Substitutions in an antibody against a sulfur carrier protein

The target is the molybdopterin synthase sulfur carrier subunit from Brockia lithotrophica.

Target sequence: MSASSVRVRLFSAVAERVGAREVEVPYREGITVGEIRSALAERYPEARDLWEVSAFAVDEAYASDEDPVSPGSLVAVIPPVSGG

Starting antibody Fv, with each chain numbered sequentially: VH: DVQLQESGPSLVKPSQTLSLTCSVTGDSVDKNQWSWIRKFPGNRLEYMGFVNEEGLKVYNPSLKSRISITRDTSKNQYYLDLNSVTTEDTATYYCANDNYLYWGQGTLVTVSA VL: DIVLTQSPATLSVTPGNSVSLSCRASQSVGDYLHWYQQKSHESPRLLIKYANQLHSGIPSRFSGSGSGTDFTLSINSVETEDFGMYFCQQSKHAQATFGGGTKLEIK

Backbone model:
Amino acid sequence: MSASSVRVRLFSAVAERVGAREVEVPYREGITVGEIRSALAERYPEARDLWEVSAFAVDEAYASDEDPVSPGSLVAVIPPVSGG
Amino acid sequence: DVQLQESGPSLVKPSQTLSLTCSVTGDSVDKNQWSWIRKFPGNRLEYMGFVNEEGLKVYNPSLKSRISITRDTSKNQYYLDLNSVTTEDTATYYCANDNYLYWGQGTLVTVSA
Amino acid sequence: DIVLTQSPATLSVTPGNSVSLSCRASQSVGDYLHWYQQKSHESPRLLIKYANQLHSGIPSRFSGSGSGTDFTLSINSVETEDFGMYFCQQSKHAQATFGGGTKLEIK
């Protein structure tokens, strides 16, 4: 089975800054949510301020940076809700 | 002004599904983020999950196997379904919008045989 | 999860005096910390957002301070309508967590 990628859905300000609603991060065995966050921050510096403050979800559940991600999972990046 | 109101049964038997409705006025459920939060006896609050304007649903991982949050934009309502309840699910359930600025009044649901 | 620990659990005060309520986070939340008041059988009411921003319509006797892990809600010259529960909530992680609350009661 060949190596694959992790699909990452982007929302709101993150999607606008990146110019896409879905991107991919190269998969490697044992990749964590934190590593996906870091890879996105490196590849998409135009949304730099949002990556650190956004929560991540894996398959419709909130996940911590230490959580591993499977190649078939769908990751969502959820930016903070704007405060007034 | 935005108002949220919870409705549904006040008593649910163990192993059944707890189903609640949040009716929203003054805003549209197809915009922004709409959440469910519950308060246990003893005042502990637990965030349960949300549905947002694009239909994304994200849940507390402790509830993932049992929870569903859905919406009906034509009725301007969103819903909580919590399957396989036990007495530990007895709580006051609140619906709330973005940044928890507007909360419903809360509805007590008791899980008891 | 980010754990918020509020202290004291109960605070007794004579109206007219001032009090401070503490919220401590298990890891830094920056300024993403909010304060709510909740009276019996009512929904929570937002008081302070982003550590120190007074929400519209909230009396100026309420103020917030702190950043990172240590936060304080201050009530200057407590009024009888202020008695009830106070919760902190963090939004650094979109999965909100709440403190256990401080009960403010009449001395």
């Amino acid at each position: 089975m060949s190596a694959s990628s992790v699909r990452v859905r982007l929302f709101s300000a993150v999607a606008e800054r990146v110019g896409a609603r879905e991107v991919e991060v190269p998969y490697r065995e044992g990749i964590t949510v934190g590593e996906i966050r870091s890879a996105l921050a490196e590849r998409y510096p135009e949304a730099r301020d949002l990556w650190e403050v956004s929560a991540f979800a894996v398959d419709e559940a909130y996940a911590s940076d230490e959580d591993p991600v499977s190649p078939g999972s769908l990751v969502a990046v959820i930016p903070p809700v704007s405060g007034g | 002004d935005v108002q949220l109101q919870e409705s549904g049964p006040s008593l649910v038997k163990p192993s059944q599904t707890l189903s609640l409705t949040c009716s929203v006025t003054g805003d549209s459920v197809d915009k922004n983020q709409w959440s469910w939060i519950r308060k246990f006896p003893g005042n502990r609050l637990e965030y349960m999950g949300f549905v947002n304007e694009e239909g994304l649903k994200v849940y507390n991982p402790s509830l993932k196997s049992r929870i569903s949050i859905t919406r009906d934009t034509s009725k301007n309502q969103y819903y909580l379904d919590l399957n396989s309840v036990t007495t530990e699910d007895t709580a006051t359930y609140y619906c709330a919008n973005d940044n928890y600025l507007y909360w419903g009044q809360g509805t007590l649901v008791t899980v008891s045989a | 999860d980010i754990v918020l620990t509020q202290s004291p659990a109960t605070l007794s005060v004579t109206p007219g005096n001032s009090v401070s309520l503490s919220c401590r986070a298990s890891q830094s939340v920056g300024d993403y910390l909010h304060w709510y008041q909740q009276k019996s059988h009512e929904s929570p009411r937002l008081l302070i957002k982003y550590a120190n921003q007074l929400h519209s319509g909230i009396p100026s006797r309420f103020s917030g301070s702190g950043s990172g892990t240590d936060f304080t809600l201050s009530i200057n010259s407590v009024e009888t309508e202020d008695f009830g529960m106070y919760f902190c909530q963090q939004s650094k992680h979109a999965q909100a967590t709440f403190g256990g609350g401080t009960k403010l009661e009449i001395k």

All structures and binding effects described here are computed, not measured in a laboratory.

1. What does VL A94V do in CDR-L3? It is predicted to diminish binding, so the starting design remains the baseline. Valine keeps alanine's contact with target Tyr62 and also reaches Ile78, but VH Leu56 loses target Ala76. A branched side chain may crowd this spot and shift the interface.

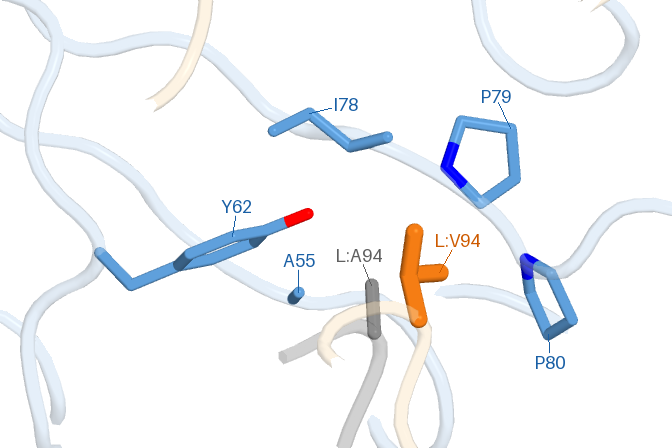
VL A94V near target Ala55, Tyr62 and Ile78, with the old side chain gray, the new one orange and target residues blue. These views use one predicted model apiece and draw its polar contacts as dashes; the text follows the consensus of the predictions, so the two can differ.

2. How does VH L56I+Y59R fare in CDR-H2? Predicted binding diminishes sharply. In the baseline, Leu56 rests against target Phe11 and Ala76, while Tyr59 forms backbone hydrogen bonds with target Glu60 and Tyr62. The variant cannot be placed reliably on the target, leaving the responsible substitution unknown.

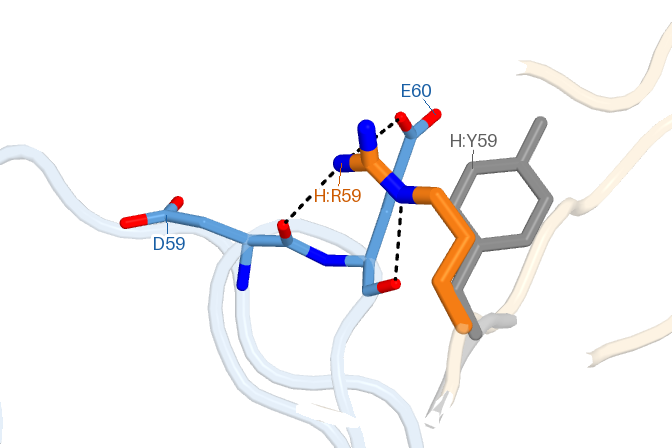
VH Y59R beside target Asp59 and Glu60.

3. What about VH F50T+V58Y, in the same loop? This pair is predicted to diminish binding greatly, and its binding mode is uncertain. Both original residues touch target Tyr62 and Ile78, and Val58 also meets Ala57 and Ala61. Shrinking one side chain while enlarging the other may spoil a close hydrophobic fit.

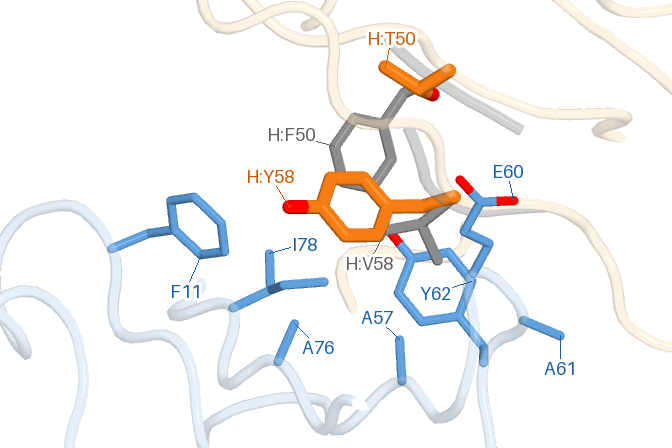
VH F50T+V58Y among target Ala57, Ala61, Tyr62 and Ile78.

4. What happens with VH F50Y+E53Q, also in CDR-H2? Predicted binding again diminishes steeply, with no dependable model of the complex. Glu53 only grazes target Ser12, whereas Phe50 sits against target Tyr62 and Ile78. An added hydroxyl could be awkward there, though the lost charge might also matter.

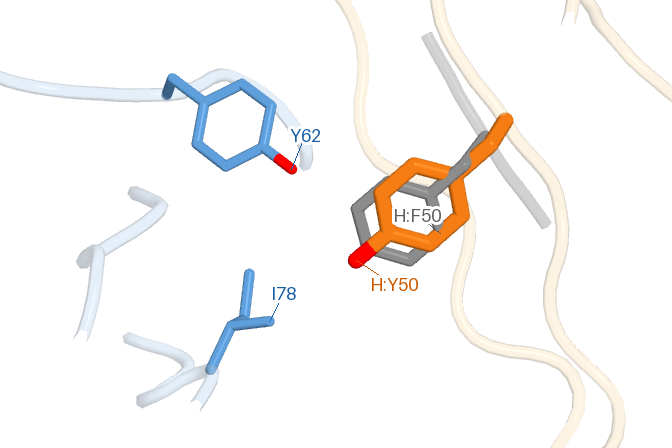
VH F50Y beside target Tyr62 and Ile78.

5. How does CDR-H2 respond to VH E54I+V58M? The variant is predicted to diminish binding severely and yields no trustworthy pose. Isoleucine cannot replace Glu54's salt bridge to target Arg21, and methionine may be too long for Val58's place against target Ala57 and Ala61. Either could contribute.

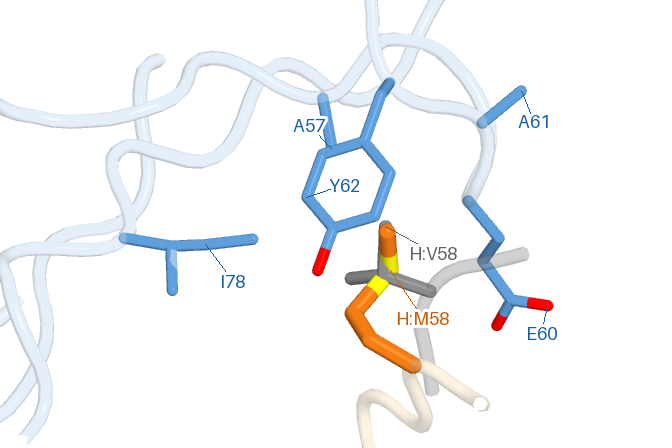
VH V58M near target Ala57, Ala61, Tyr62 and Ile78.

6. What does VL S91T+H93R bring to CDR-L3? It is predicted to boost binding and becomes the baseline. His93 lay against target Ala55 and Tyr62. Arg93 instead forms salt bridges with target Glu52 and Asp65, plus hydrogen bonds to the backbone of Glu52, Val53 and Ala55. Those acids plausibly offset the positive charge of nearby target Arg37. Thr91 brushes target Pro80 where serine had no steady contact, and VL Tyr32 now packs against that proline. The substitutions' separate shares are unknown.

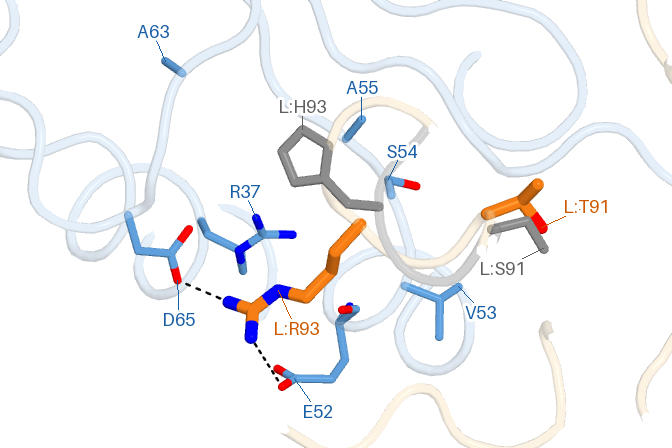
VL S91T+H93R with target Arg37, Glu52, Val53, Ala55 and Asp65.

7. What does VH F50I do by itself? It is predicted to diminish binding. Isoleucine loses target Ile78 and hardly reaches Tyr62, suggesting that phenylalanine's broad ring fills this space better. VH Leu56 picks up Ile78 and VH Glu53 bonds to target Ser12, but VH Glu54 loses a salt bridge to target Arg9, and VL Arg93 loses some contacts.

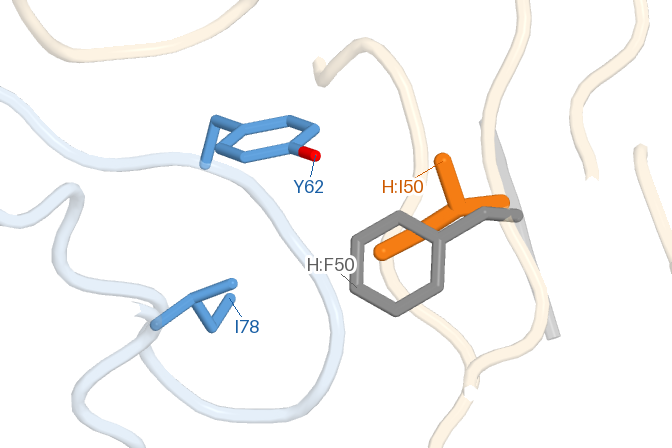
VH F50I beside target Tyr62 and Ile78.

8. How does VH N52S with VL Y50F, one in each CDR2, compare? Binding is predicted to diminish. Ser52 gives up asparagine's faint contact with target Phe11. VL Phe50 touches target Gly83 but lacks tyrosine's hydrogen bond to the Val81 backbone. The missing hydroxyl is a plausible cause, although VH contacts with target Arg9 and Val81 also disappear.

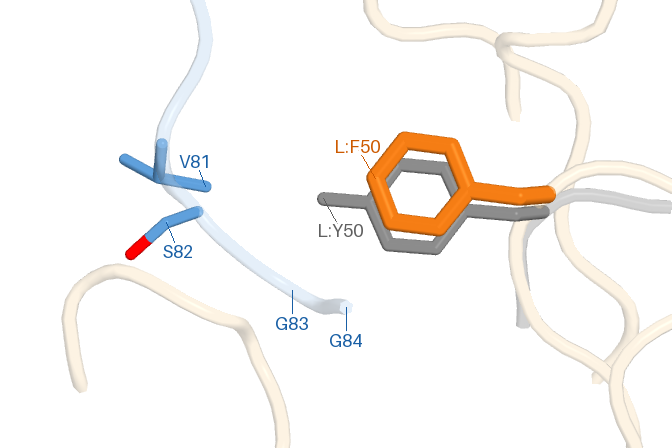
VL Y50F along target Val81, Ser82, Gly83 and Gly84.

9. What comes of VL A94G? It is predicted to boost binding and is carried forward. In the baseline, Ala94 only skims target Ala55 and Tyr62, as does glycine. The contacts do not explain the gain: VH Val58 loses target Ile78, and VL Arg93 loses its backbone bond to Ala55. Given the valine result, this position may favor minimal bulk or a flexible backbone.

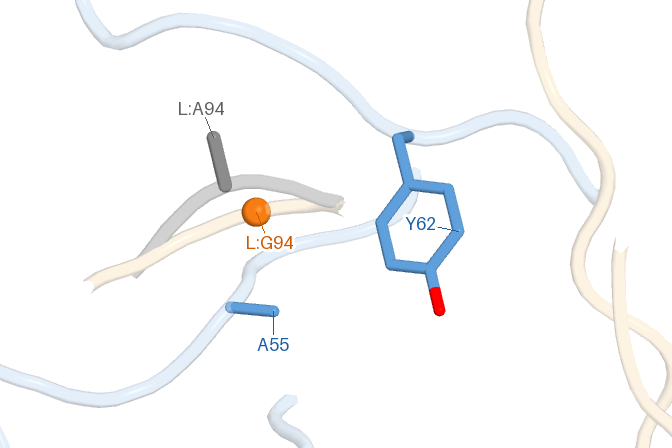
VL A94G near target Ala55 and Tyr62.

10. What about VH N99T with VL R93K, one in each CDR3? Predicted binding is essentially unchanged, and the baseline stays. Thr99 grazes target Val81 through Gly84, where asparagine grazed only Val81. Lys93 keeps the salt bridges to target Glu52 and Asp65 but drops arginine's backbone hydrogen bonds. Positive charge may be the main requirement, unless the substitutions offset each other.

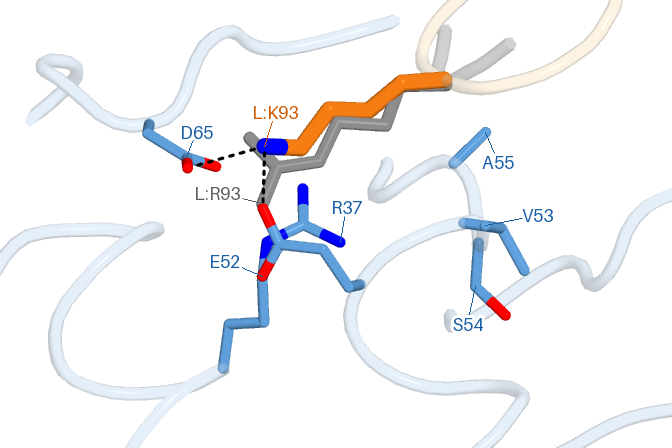
VL R93K with target Arg37, Glu52, Val53 and Asp65.

11. How does VH L56V+D98T, spanning CDR-H2 and CDR-H3, fare? It is predicted to diminish binding. Thr98 contacts target Val81 as aspartate did. The shorter Val56 keeps target Phe11 but loses Ala76, and VH Val58 loses target Ala61. Leucine's reach and shape may matter, though neither substitution here is tested alone.

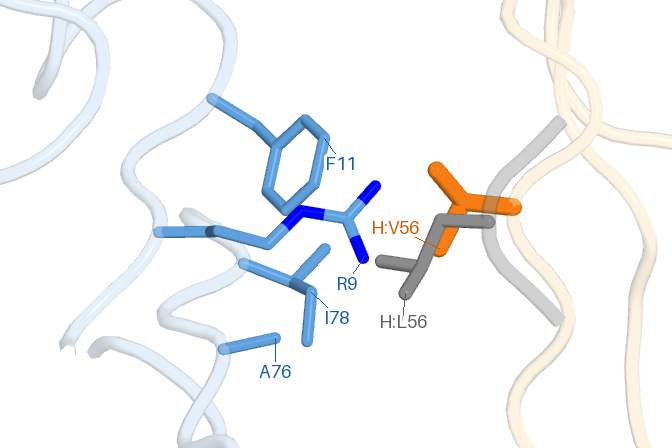
VH L56V near target Phe11, Ala76 and Ile78.

12. What does VL Y32F change in CDR-L1? Predicted binding holds steady, so tyrosine stays. Either ring lies against target Val53 and Pro80, a nonpolar pair that appears to have little use for the hydroxyl.

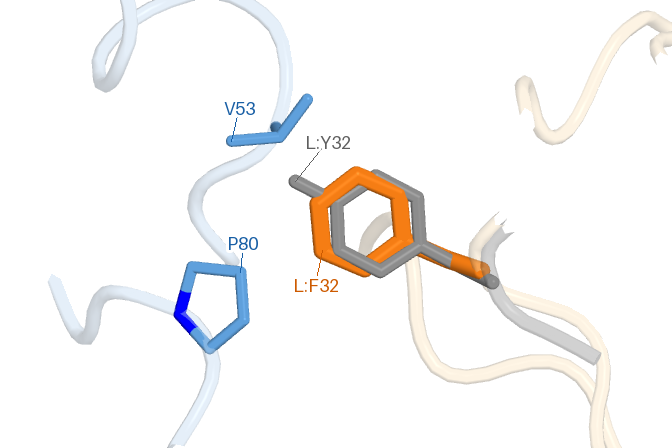
VL Y32F against target Val53 and Pro80.

13. What is the effect of VL K92Y+Q95L in CDR-L3? The pair is predicted to boost binding and joins the baseline. Lys92 had no stable contact, whereas Tyr92 packs against target Val53 and hydrogen-bonds to Glu52. Leu95 keeps glutamine's contact with target Tyr62, offering that ring a more hydrophobic partner. Either could help. In VH, Gln33 takes over target Val81 from Asp98, Leu56 gains target Ile78, and Asn99 bonds to the target Ser82 backbone, while Glu54 loses its bridge to target Arg9.

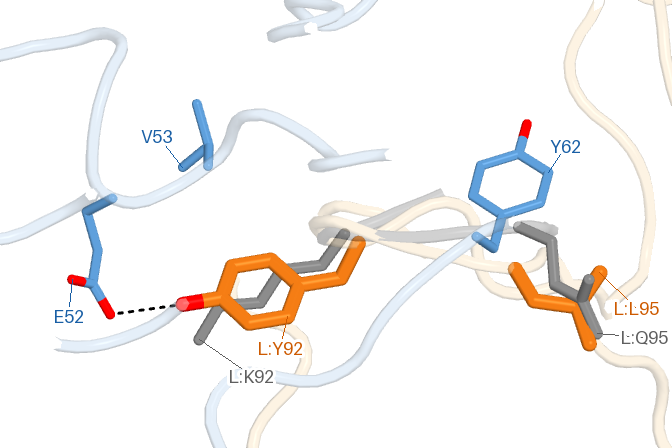
VL K92Y+Q95L with target Glu52, Val53 and Tyr62.

14. What happens with VL Y32F+Y92M? Binding is predicted to stay about level, and neither substitution is kept. Phe32 again covers target Val53 and Pro80. Met92 retains Val53 but loses the hydrogen bond to target Glu52, suggesting that nonpolar packing counts for more here than that bond.

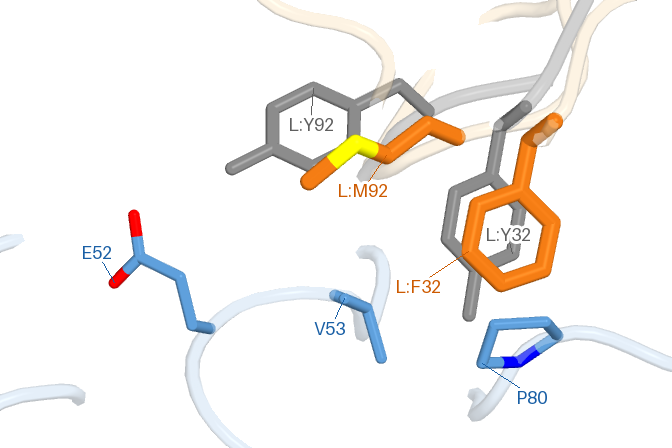
VL Y32F+Y92M near target Glu52, Val53 and Pro80.

15. How does VH K57V play out in CDR-H2? It makes little difference to predicted binding and is not adopted. Valine packs against target Glu60, which lysine scarcely touched. Neither that closer contact nor the lysine's charge seems decisive.

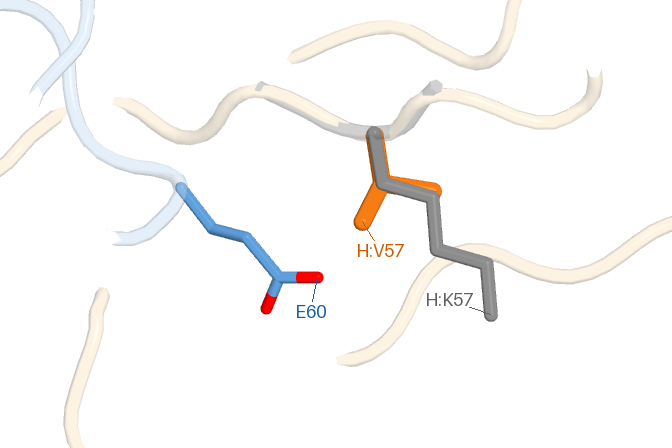
VH K57V beside target Glu60.

16. What about VH Y59R with VL Y92S? The combination is predicted to diminish binding. Arg59 preserves the backbone hydrogen bonds to target Glu60 and Tyr62 and adds another to the Glu60 backbone, but VH Lys64 loses its bond to target Asp59. Ser92 gives up target Glu52 and merely brushes Val53 and Pro80. Since methionine was tolerated at 92, lost bulk is a reasonable suspect, though Arg59 may share the blame.

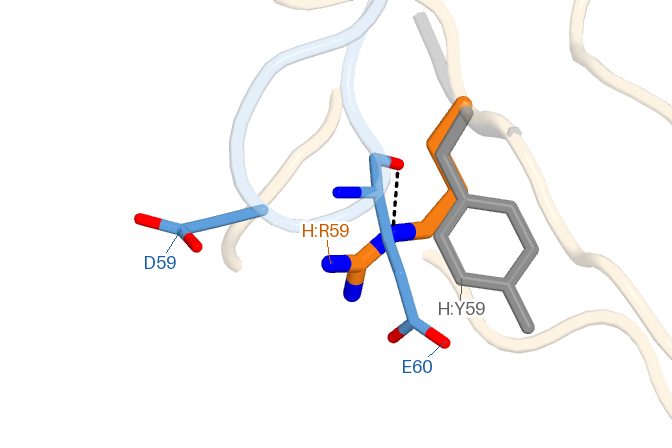
VH Y59R near target Asp59 and Glu60.

17. What does VH E54D with VL Y32M do? Predicted binding remains much the same, and so does the baseline. Asp54 keeps the salt bridge to target Arg21 and the contact with Phe11, while Met32 covers target Val53 and Pro80 as tyrosine did. Elsewhere, target Ser82 trades VH Asn99 for VL Tyr50, and VH Leu56 loses target Ile78. Both positions appear to accept a new shape with similar chemistry.

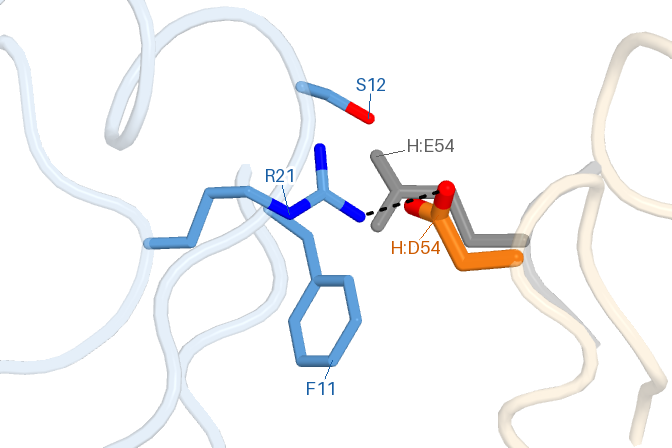
VH E54D near target Phe11, Ser12 and Arg21.

The best design overall is variant 13, which carries VL S91T+K92Y+H93R+A94G+Q95L and an unchanged VH. It is predicted to boost binding greatly over the start, and its interface is modelled with confidence.

Final sequence: VH: DVQLQESGPSLVKPSQTLSLTCSVTGDSVDKNQWSWIRKFPGNRLEYMGFVNEEGLKVYNPSLKSRISITRDTSKNQYYLDLNSVTTEDTATYYCANDNYLYWGQGTLVTVSA VL: DIVLTQSPATLSVTPGNSVSLSCRASQSVGDYLHWYQQKSHESPRLLIKYANQLHSGIPSRFSGSGSGTDFTLSINSVETEDFGMYFCQQTYRGLATFGGGTKLEIK

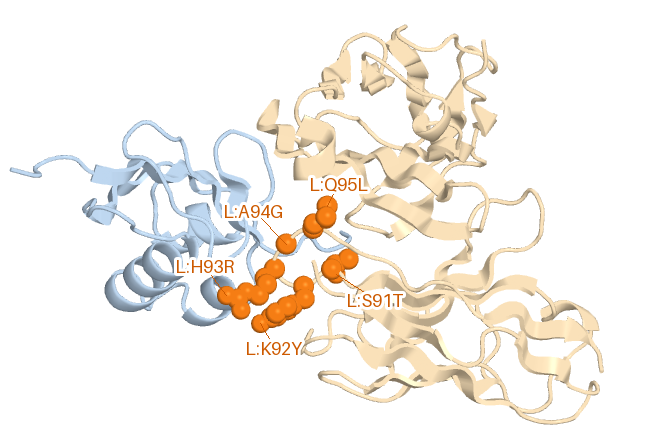
The final complex, with the target pale blue, the binder pale orange and side chains that differ from the start as orange spheres.

What does this target want from a binder? The predictions favor keeping the hydrophobic core of CDR-H2: VH Phe50 on target Tyr62 and Ile78, Leu56 on Phe11, Ala76 and Ile78, and Val58 on Ala57, Ala61 and Tyr62. Alongside it, they favor an acid at VH 54 facing target Arg21, and retaining VH Tyr59, whose backbone pairs with the target's.

In VL, the predictions favor a positive side chain at 93 for target Glu52 and Asp65, sizable hydrophobic or aromatic residues at 32 and 92 around target Val53, and glycine at 94. Leu95 suits target Tyr62, though it was never tested alone. The target's tail, Val81 to Gly84, offers backbone hydrogen bonds to VL Tyr50, VH Asn99 and VH Tyr100.

The predictions argue against replacing VH Phe50 or adding bulk at VL 94. On the weaker evidence of paired substitutions, they also discourage enlarging VH Val58, putting a beta-branched residue at VH 56, removing the acid at VH 54 or the hydroxyl of VL Tyr50, and shrinking VL 92 to serine.